# Nanobody mutations against a putative zinc ribbon domain-containing protein from the Parcubacteria group

Target sequence: MENQLCDSCSLPLTPDVVAPKNVTQWKLCKYCVKDETGEMWSREEILTGIRDHFFIADQGMAEDAAQRAAEEALKKMPAWKDAE

Starting nanobody, numbered sequentially along the chain: QVQLVESGGGLVQAGGSLRLSCAASGFTSSIAPIRWYRQAPGKEREWVAAIIPLTDSTYYADSVKGRFTISRDNAKNTVYLQMNSLKPEDTAVYYCNVALSLLHPSVDQYWGQGTQVTVSA

Predicted complex (target, then binder):
């Protein structure tokens, strides 16, 4: 088993979480693709999910700080690092 | 099986320091986000600090910024919380938490049993 990370959200890719259908060039977890088509969610959809779930809901960060933290995280991800 | 074990708590006078440890097994801490939370008696659990290995980024609650530092030792699969300039308000049980998914943390997160920190005036 490889220590590969999801190119979109950094989740470690185990067999249980690798996207079963993926039409993209990226190594993706099942949460970062649309179930029916295998297409990626948009950058904004992934950013919003990380901001709202990880930084706000679980950590309680203020919205502006959480937005900045989510942007910082995405800039390090292979799928999103060149998108500004 | 994911397991987290906190240690390093204790009694300390205000202004003092403690270093908490979170020993992890069943996953590689070098790639999974790890967080510290705390819960004072009669209060809701609150987030304290996080480290996200992918970005080498650390994050802190406003109440601890400048006083607490989260760090990691990949060789020991251990995360630390260095707590300086402690105040009585920092008194709480401190919990280590790992969230395997940034996007869906509630699906795959795990908690340790906690370590007590008591800061006397």
């Amino acid at each position: 088993m490889e220590n590969q990370l999801c190119d979109s959200c950094s989740l470690p890719l185990t067999p249980d979480v690798v996207a079963p259908k993926n039409v993209t060039q990226w190594k993706l977890c099942k949460y970062c693709v649309k179930d029916e088509t295998g297409e990626m969610w948009s950058r904004e959809e992934i950013l919003t999910g990380i901001r709202d779930h990880f930084f706000i809901a679980d950590q309680g960060m203020a919205e502006d700080a959480a937005q900045r933290a989510a942007e910082e995280a995405l800039k390090k991800m292979p799928a999103w690092k060149d998108a500004e | 099986q994911v397991q987290l074990v906190e240690s390093g708590g204790g009694l300390v006078q205000a202004g003092g320091s403690l270093r908490l440890s979170c020993a992890a097994s069943g996953f590689t801490s070098s790639i999974a986000p790890i967080r510290w939370y705390r819960q004072a008696p009669g209060k809701e659990r609150e987030w304290v600090a996080a480290i996200i290995p992918l970005t080498d980024s650390t994050y802190y609650a406003d109440s601890v910024k400048g006083r607490f530092t989260i760090s990691r030792d990949n060789a020991k699969n251990t995360v630390y919380l260095q707590m300086n300039s402690l105040k009585p308000e920092d008194t709480a049980v401190y919990y280590c938490n790992v969230a395997l998914s940034l996007l869906h943390p509630s699906v795959d997160q795990y908690w340790g049993q906690g370590t007590q920190v008591t800061v006397s005036a």

Every structure here is computed, and whether a mutation raises, lowers or preserves binding is a prediction rather than a measurement.

## Round 1: R35P and S57A

By the model's reckoning, the R35P/S57A variant binds far more weakly than the starting design, our reference, and cannot be placed reliably on the target. In the reference, R35 in CDR1 forms a salt bridge with target D58 and touches F54 and Q59, while S57 in CDR2 hydrogen-bonds to target E72. Neither replacement can make those polar bonds, so either could be responsible.

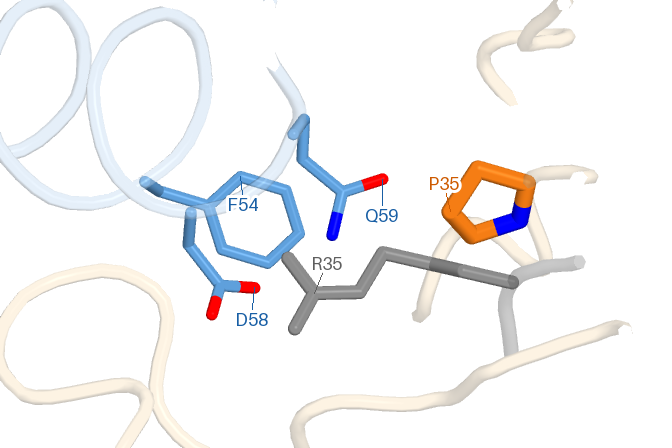
R35P beside target F54, D58 and Q59, with the old side chain gray, the new one orange and the target's residues blue. Dashes in these pictures mark polar contacts in a single prediction; only those that persist from model to model count as bonds in the text.

## Round 2: F27Y

The F27Y variant's predicted affinity is about unchanged, and the reference stays. Neither ring at this CDR1 position keeps a steady hold on the target, so the added hydroxyl seems to have little to offer.

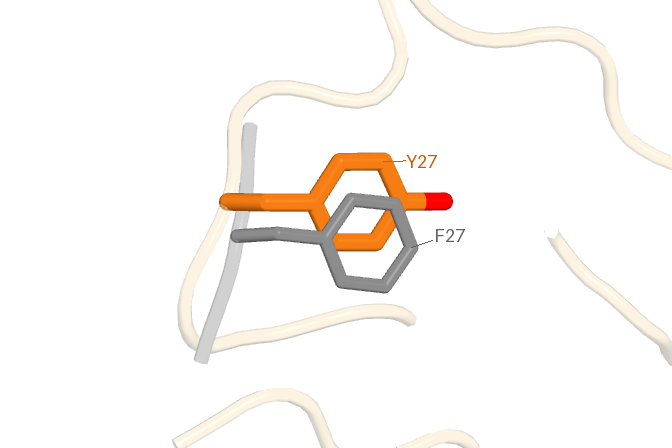
F27Y, with no target residue close enough to draw.

## Round 3: P33Y

P33Y, placed in the reference, is predicted to weaken binding sharply. P33 in CDR1 rests against target F54. The mutant yields no trustworthy complex, but tyrosine plausibly crowds a spot suited to a compact ring, and it also removes proline's restraint on the backbone.

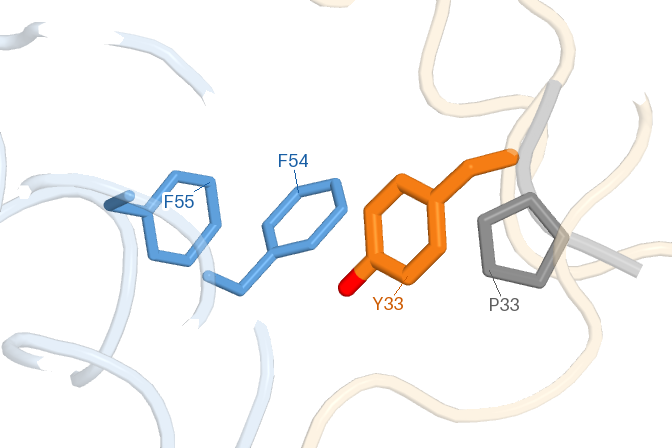
P33Y near target F54 and F55.

## Round 4: L102F

Honestly, the L102F mutant looks like a step backward in the predictions. L102 in CDR3 nestles against target I50 and F54. Phenylalanine is also hydrophobic, yet the model cannot settle on how the variant binds, suggesting that size and shape matter here too.

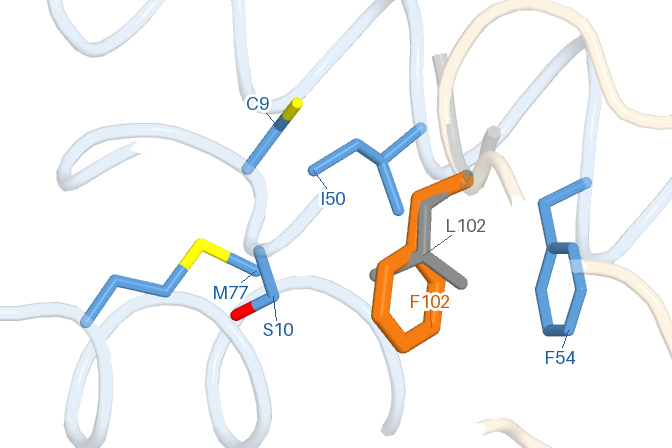
L102F among target C9, S10, I50, F54 and M77.

## Round 5: L54I and H104R

The model rates the L54I/H104R variant a stronger binder, and it becomes the reference. In CDR2, L54 lies against target S10 and M77, whereas I54 meets K76. In CDR3, R104 keeps the histidine's contact with target Y31 and adds a hydrogen bond to H53, perhaps thanks to arginine's longer reach. Elsewhere, binder Y59 gains target M61, while binder R35 and Y37 lose some contacts. The gain cannot be assigned to either mutation alone.

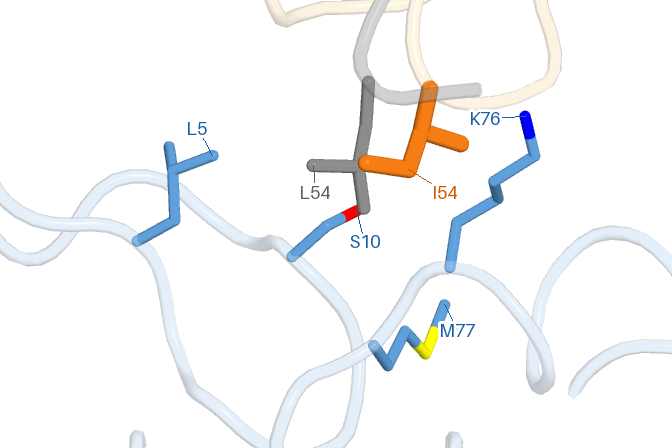
L54I near target L5, S10, K76 and M77.

## Round 6: I52V and L103D

Predicted affinity falls steeply for the I52V/L103D variant, which has no dependable bound structure. I52 in CDR2 touches target F54, and valine shortens it. L103 in CDR3 sits among target C9, Y31, G49 and I50, with its backbone hydrogen-bonded to H53. Burying a charge in such nonpolar surroundings is a likely cost, though I52V may contribute.

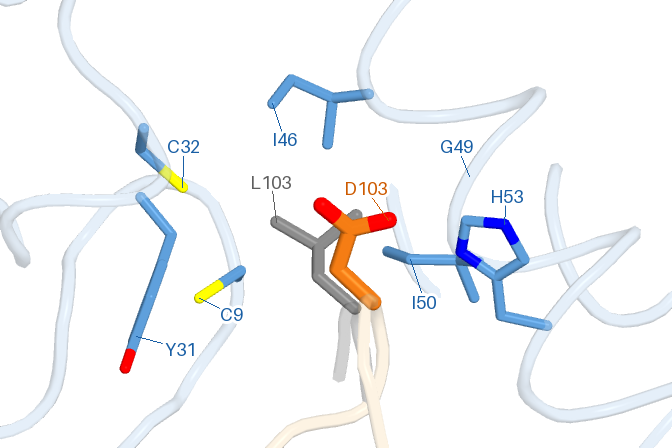
L103D among target C9, Y31, I46, G49, I50 and H53.

## Round 7: A99P and L103I

Together, A99P and L103I shift predicted binding unfavorably. At CDR3 position 99, alanine only grazes target F54, and proline grazes L11 as well. I103 keeps the backbone bond and its contacts with target C9 and I50, but trades Y31 and G49 for I46. Isoleucine's earlier branch may fit less well, or the proline may strain the loop.

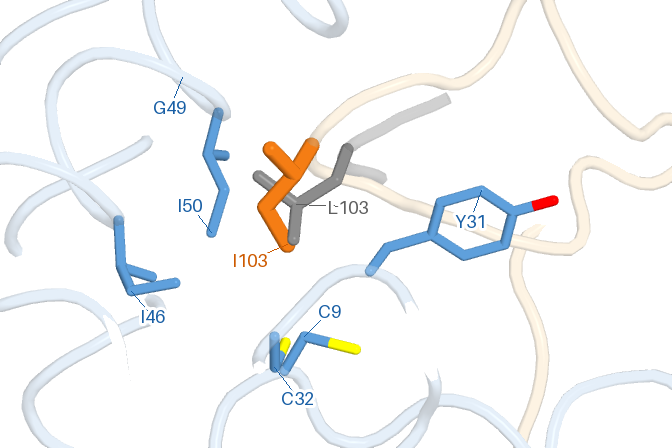
L103I among target C9, Y31, I46, G49 and I50.

## Round 8: L103Q

The L103Q mutant looks like a step backward in predicted binding. Q103 still reaches target C9 and I50 and keeps the backbone bond to H53, but loses Y31 and G49. This mutation comes alone, so it is the clearest evidence that the pocket prefers leucine's nonpolar tip to a polar group of similar size.

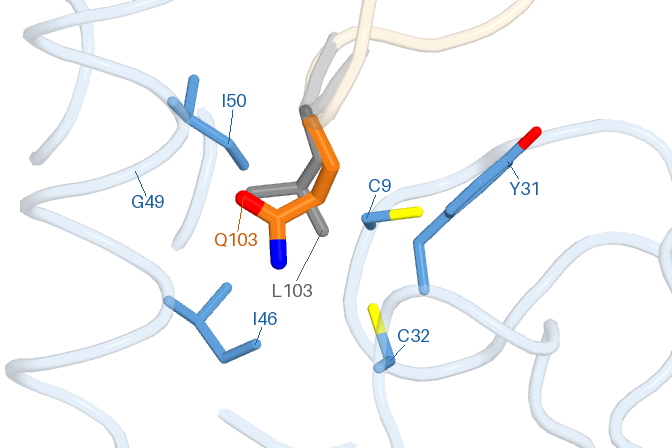
L103Q among target C9, Y31, G49 and I50.

## Round 9: I31L and L103A

By the model's estimate, the I31L/L103A variant is a weaker binder than the reference. In CDR1, I31 only brushes target L5 and P12, while L31 settles against N3 and L5. A103 retains just the backbone bond to target H53. The emptied pocket probably outweighs any benefit in CDR1, although the pair does not separate the effects.

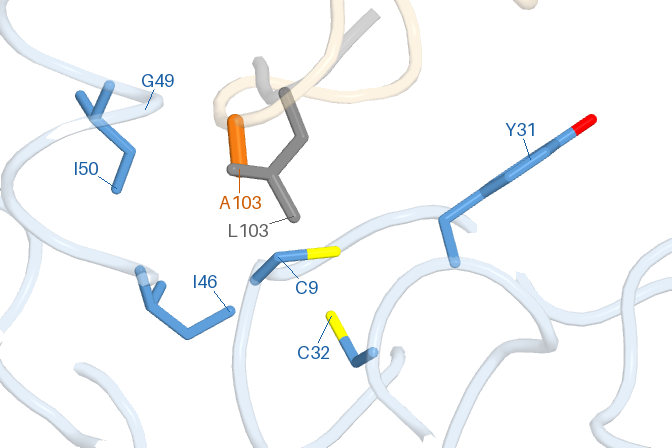
L103A facing target C9, Y31, G49 and I50.

## Round 10: L100Y

The L100Y variant's predicted affinity increases, making it the new reference. Both leucine and tyrosine at this CDR3 position merely skim target L11 and P12, so direct contacts do not explain the gain.

Elsewhere, binder R35 regains target F54, the framework's Y37 recovers a hydrogen bond to the backbone of target D58, and its W47 meets target M61. Binder L103 loses target C9. The larger ring may subtly reposition the loop or the whole nanobody.

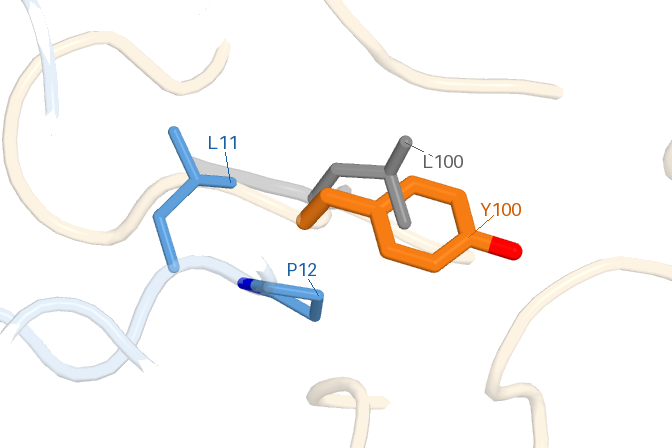
L100Y near target L11 and P12.

## Round 11: P105G

P105G, introduced into the reference, is expected to cost a great deal of binding, and the model finds no convincing complex. P105 in CDR3 lies against target H53, F54 and D58. Glycine removes that contact surface and frees the backbone, so both packing and loop shape probably suffer.

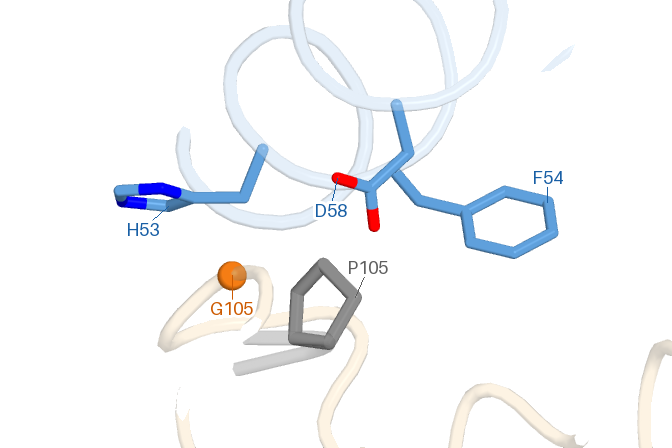
P105G beside target H53, F54 and D58.

## Round 12: P53V and R104H

The P53V/R104H mutant looks like a long step backward in the predictions, with its placement left uncertain. R104 leans on target Y31, but so did histidine in the starting design. That casts suspicion on P53V, without isolating it. Binder P53 has no steady target contact, but may shape CDR2 for its neighbors I52 and I54.

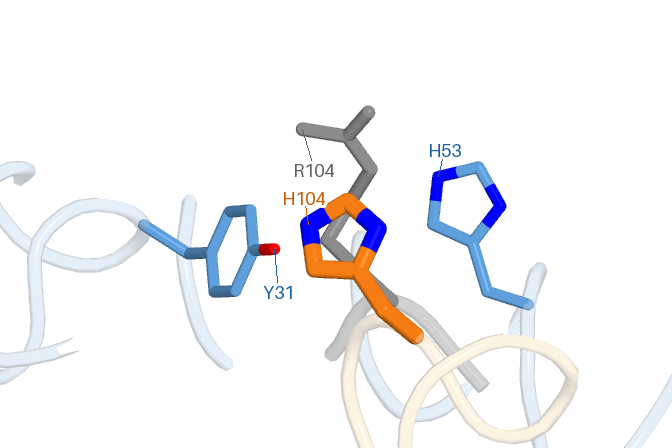
R104H near target Y31 and H53.

## Round 13: S101G

The model ranks the S101G variant as a far weaker binder than the reference. S101 in CDR3 lightly touches target L11, Y31 and F54. G101 drops Y31 and skims C9, S10 and P12 as well, while binder L103 regains target C9. These contacts hardly explain so large a loss. Glycine may instead make the loop too flexible.

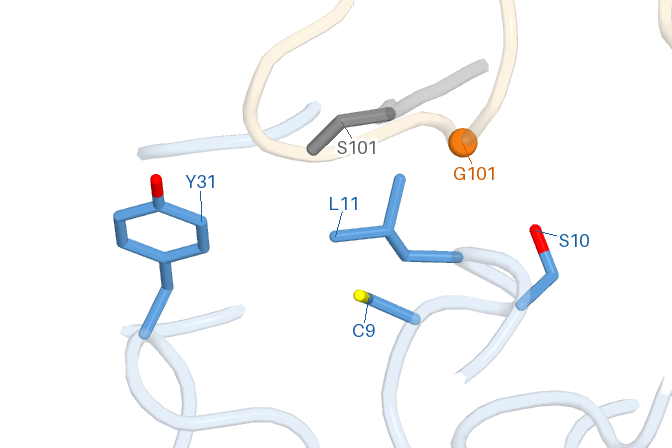
S101G near target C9, S10, L11 and Y31.

## Round 14: A50S and S101G

The A50S/S101G variant's predicted affinity decreases, though less drastically than with S101G alone. In CDR2, A50 only brushes target Q59, whereas S50 hydrogen-bonds to it. G101 again makes only glancing contacts, and binder R35 and Q109 lose hydrogen bonds to target Q59 and D58, respectively. The new serine may partly compensate for the glycine, but it is never tried by itself.

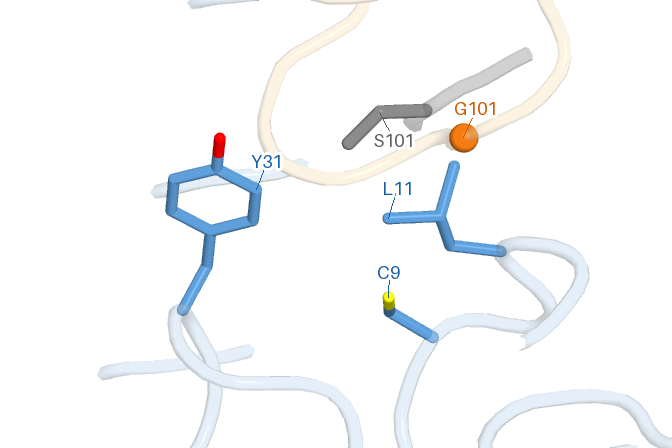
S101G near target C9, L11 and Y31.

## Round 15: P53R and S101G

Placed in the reference, P53R and S101G shift predicted binding very unfavorably and leave the complex poorly defined. P53R puts a long, charged side chain where the CDR2 proline has no regular target partner. S101G is already very costly by itself, so this round says little about the arginine.

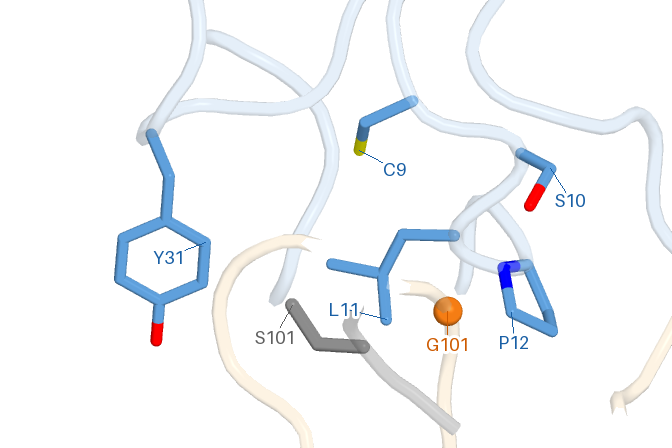
S101G near target C9, S10, L11, P12 and Y31.

## Round 16: S30G and S101G

Honestly, the S30G/S101G mutant looks like a major setback for predicted binding. CDR1 position 30 has no steady target contact as either serine or glycine. G101 again skims target C9 through P12, and binder L102 gains a backbone-to-backbone hydrogen bond with C9, while binder R35 loses its bond to target Q59. The loss resembles that of S101G alone, and the new bond does not rescue it.

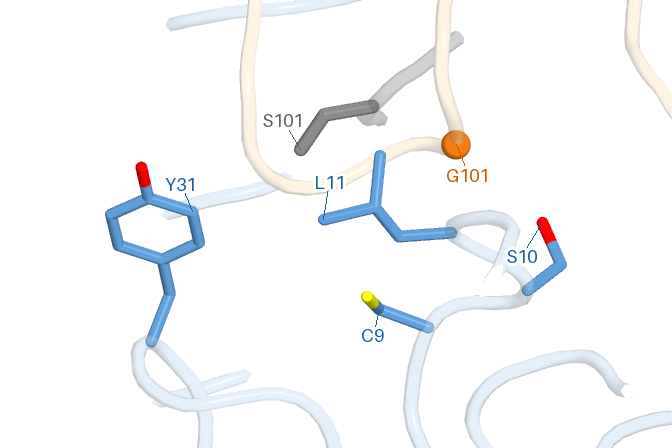
S101G near target C9, S10, L11 and Y31.

## The resulting design

The best design is the reference from round 10, carrying L54I, H104R and L100Y. It is predicted to bind far better than the start, with moderate confidence in the modelled interface. The hydrogen bond from binder R104 to target H53 is absent from this final model, so it should not be relied on.

Final sequence: QVQLVESGGGLVQAGGSLRLSCAASGFTSSIAPIRWYRQAPGKEREWVAAIIPITDSTYYADSVKGRFTISRDNAKNTVYLQMNSLKPEDTAVYYCNVAYSLLRPSVDQYWGQGTQVTVSA

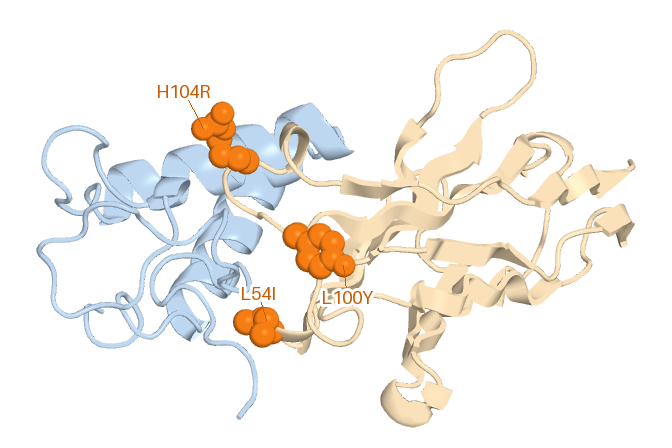
The final complex, with the target pale blue, the binder pale orange and the side chains that differ from the start as orange spheres.

## What this target wants from a binder

The predictions favor closely fitted nonpolar side chains around target F54, supplied by binder P33, I52, L102 and P105. Next door, they favor leucine at binder position 103, filling the pocket of target Y31, I46, G49 and I50 while its backbone bonds to H53. Every variant replacing that leucine fares worse, although only glutamine is tested alone.

Polar contacts flank this core. Target D58 takes a salt bridge from binder R35 and hydrogen bonds from Y37 and Q109, while target E72 bonds to binder Y59. The predictions also favor tyrosine at binder position 100, despite its slight contact, and the pairing of I54 with R104.

They argue against bulky aromatics at binder positions 33 and 102, a polar side chain at 103, and glycine at 101 or 105. Replacing binder R35 or P53 also looks risky, though both are changed only alongside other mutations.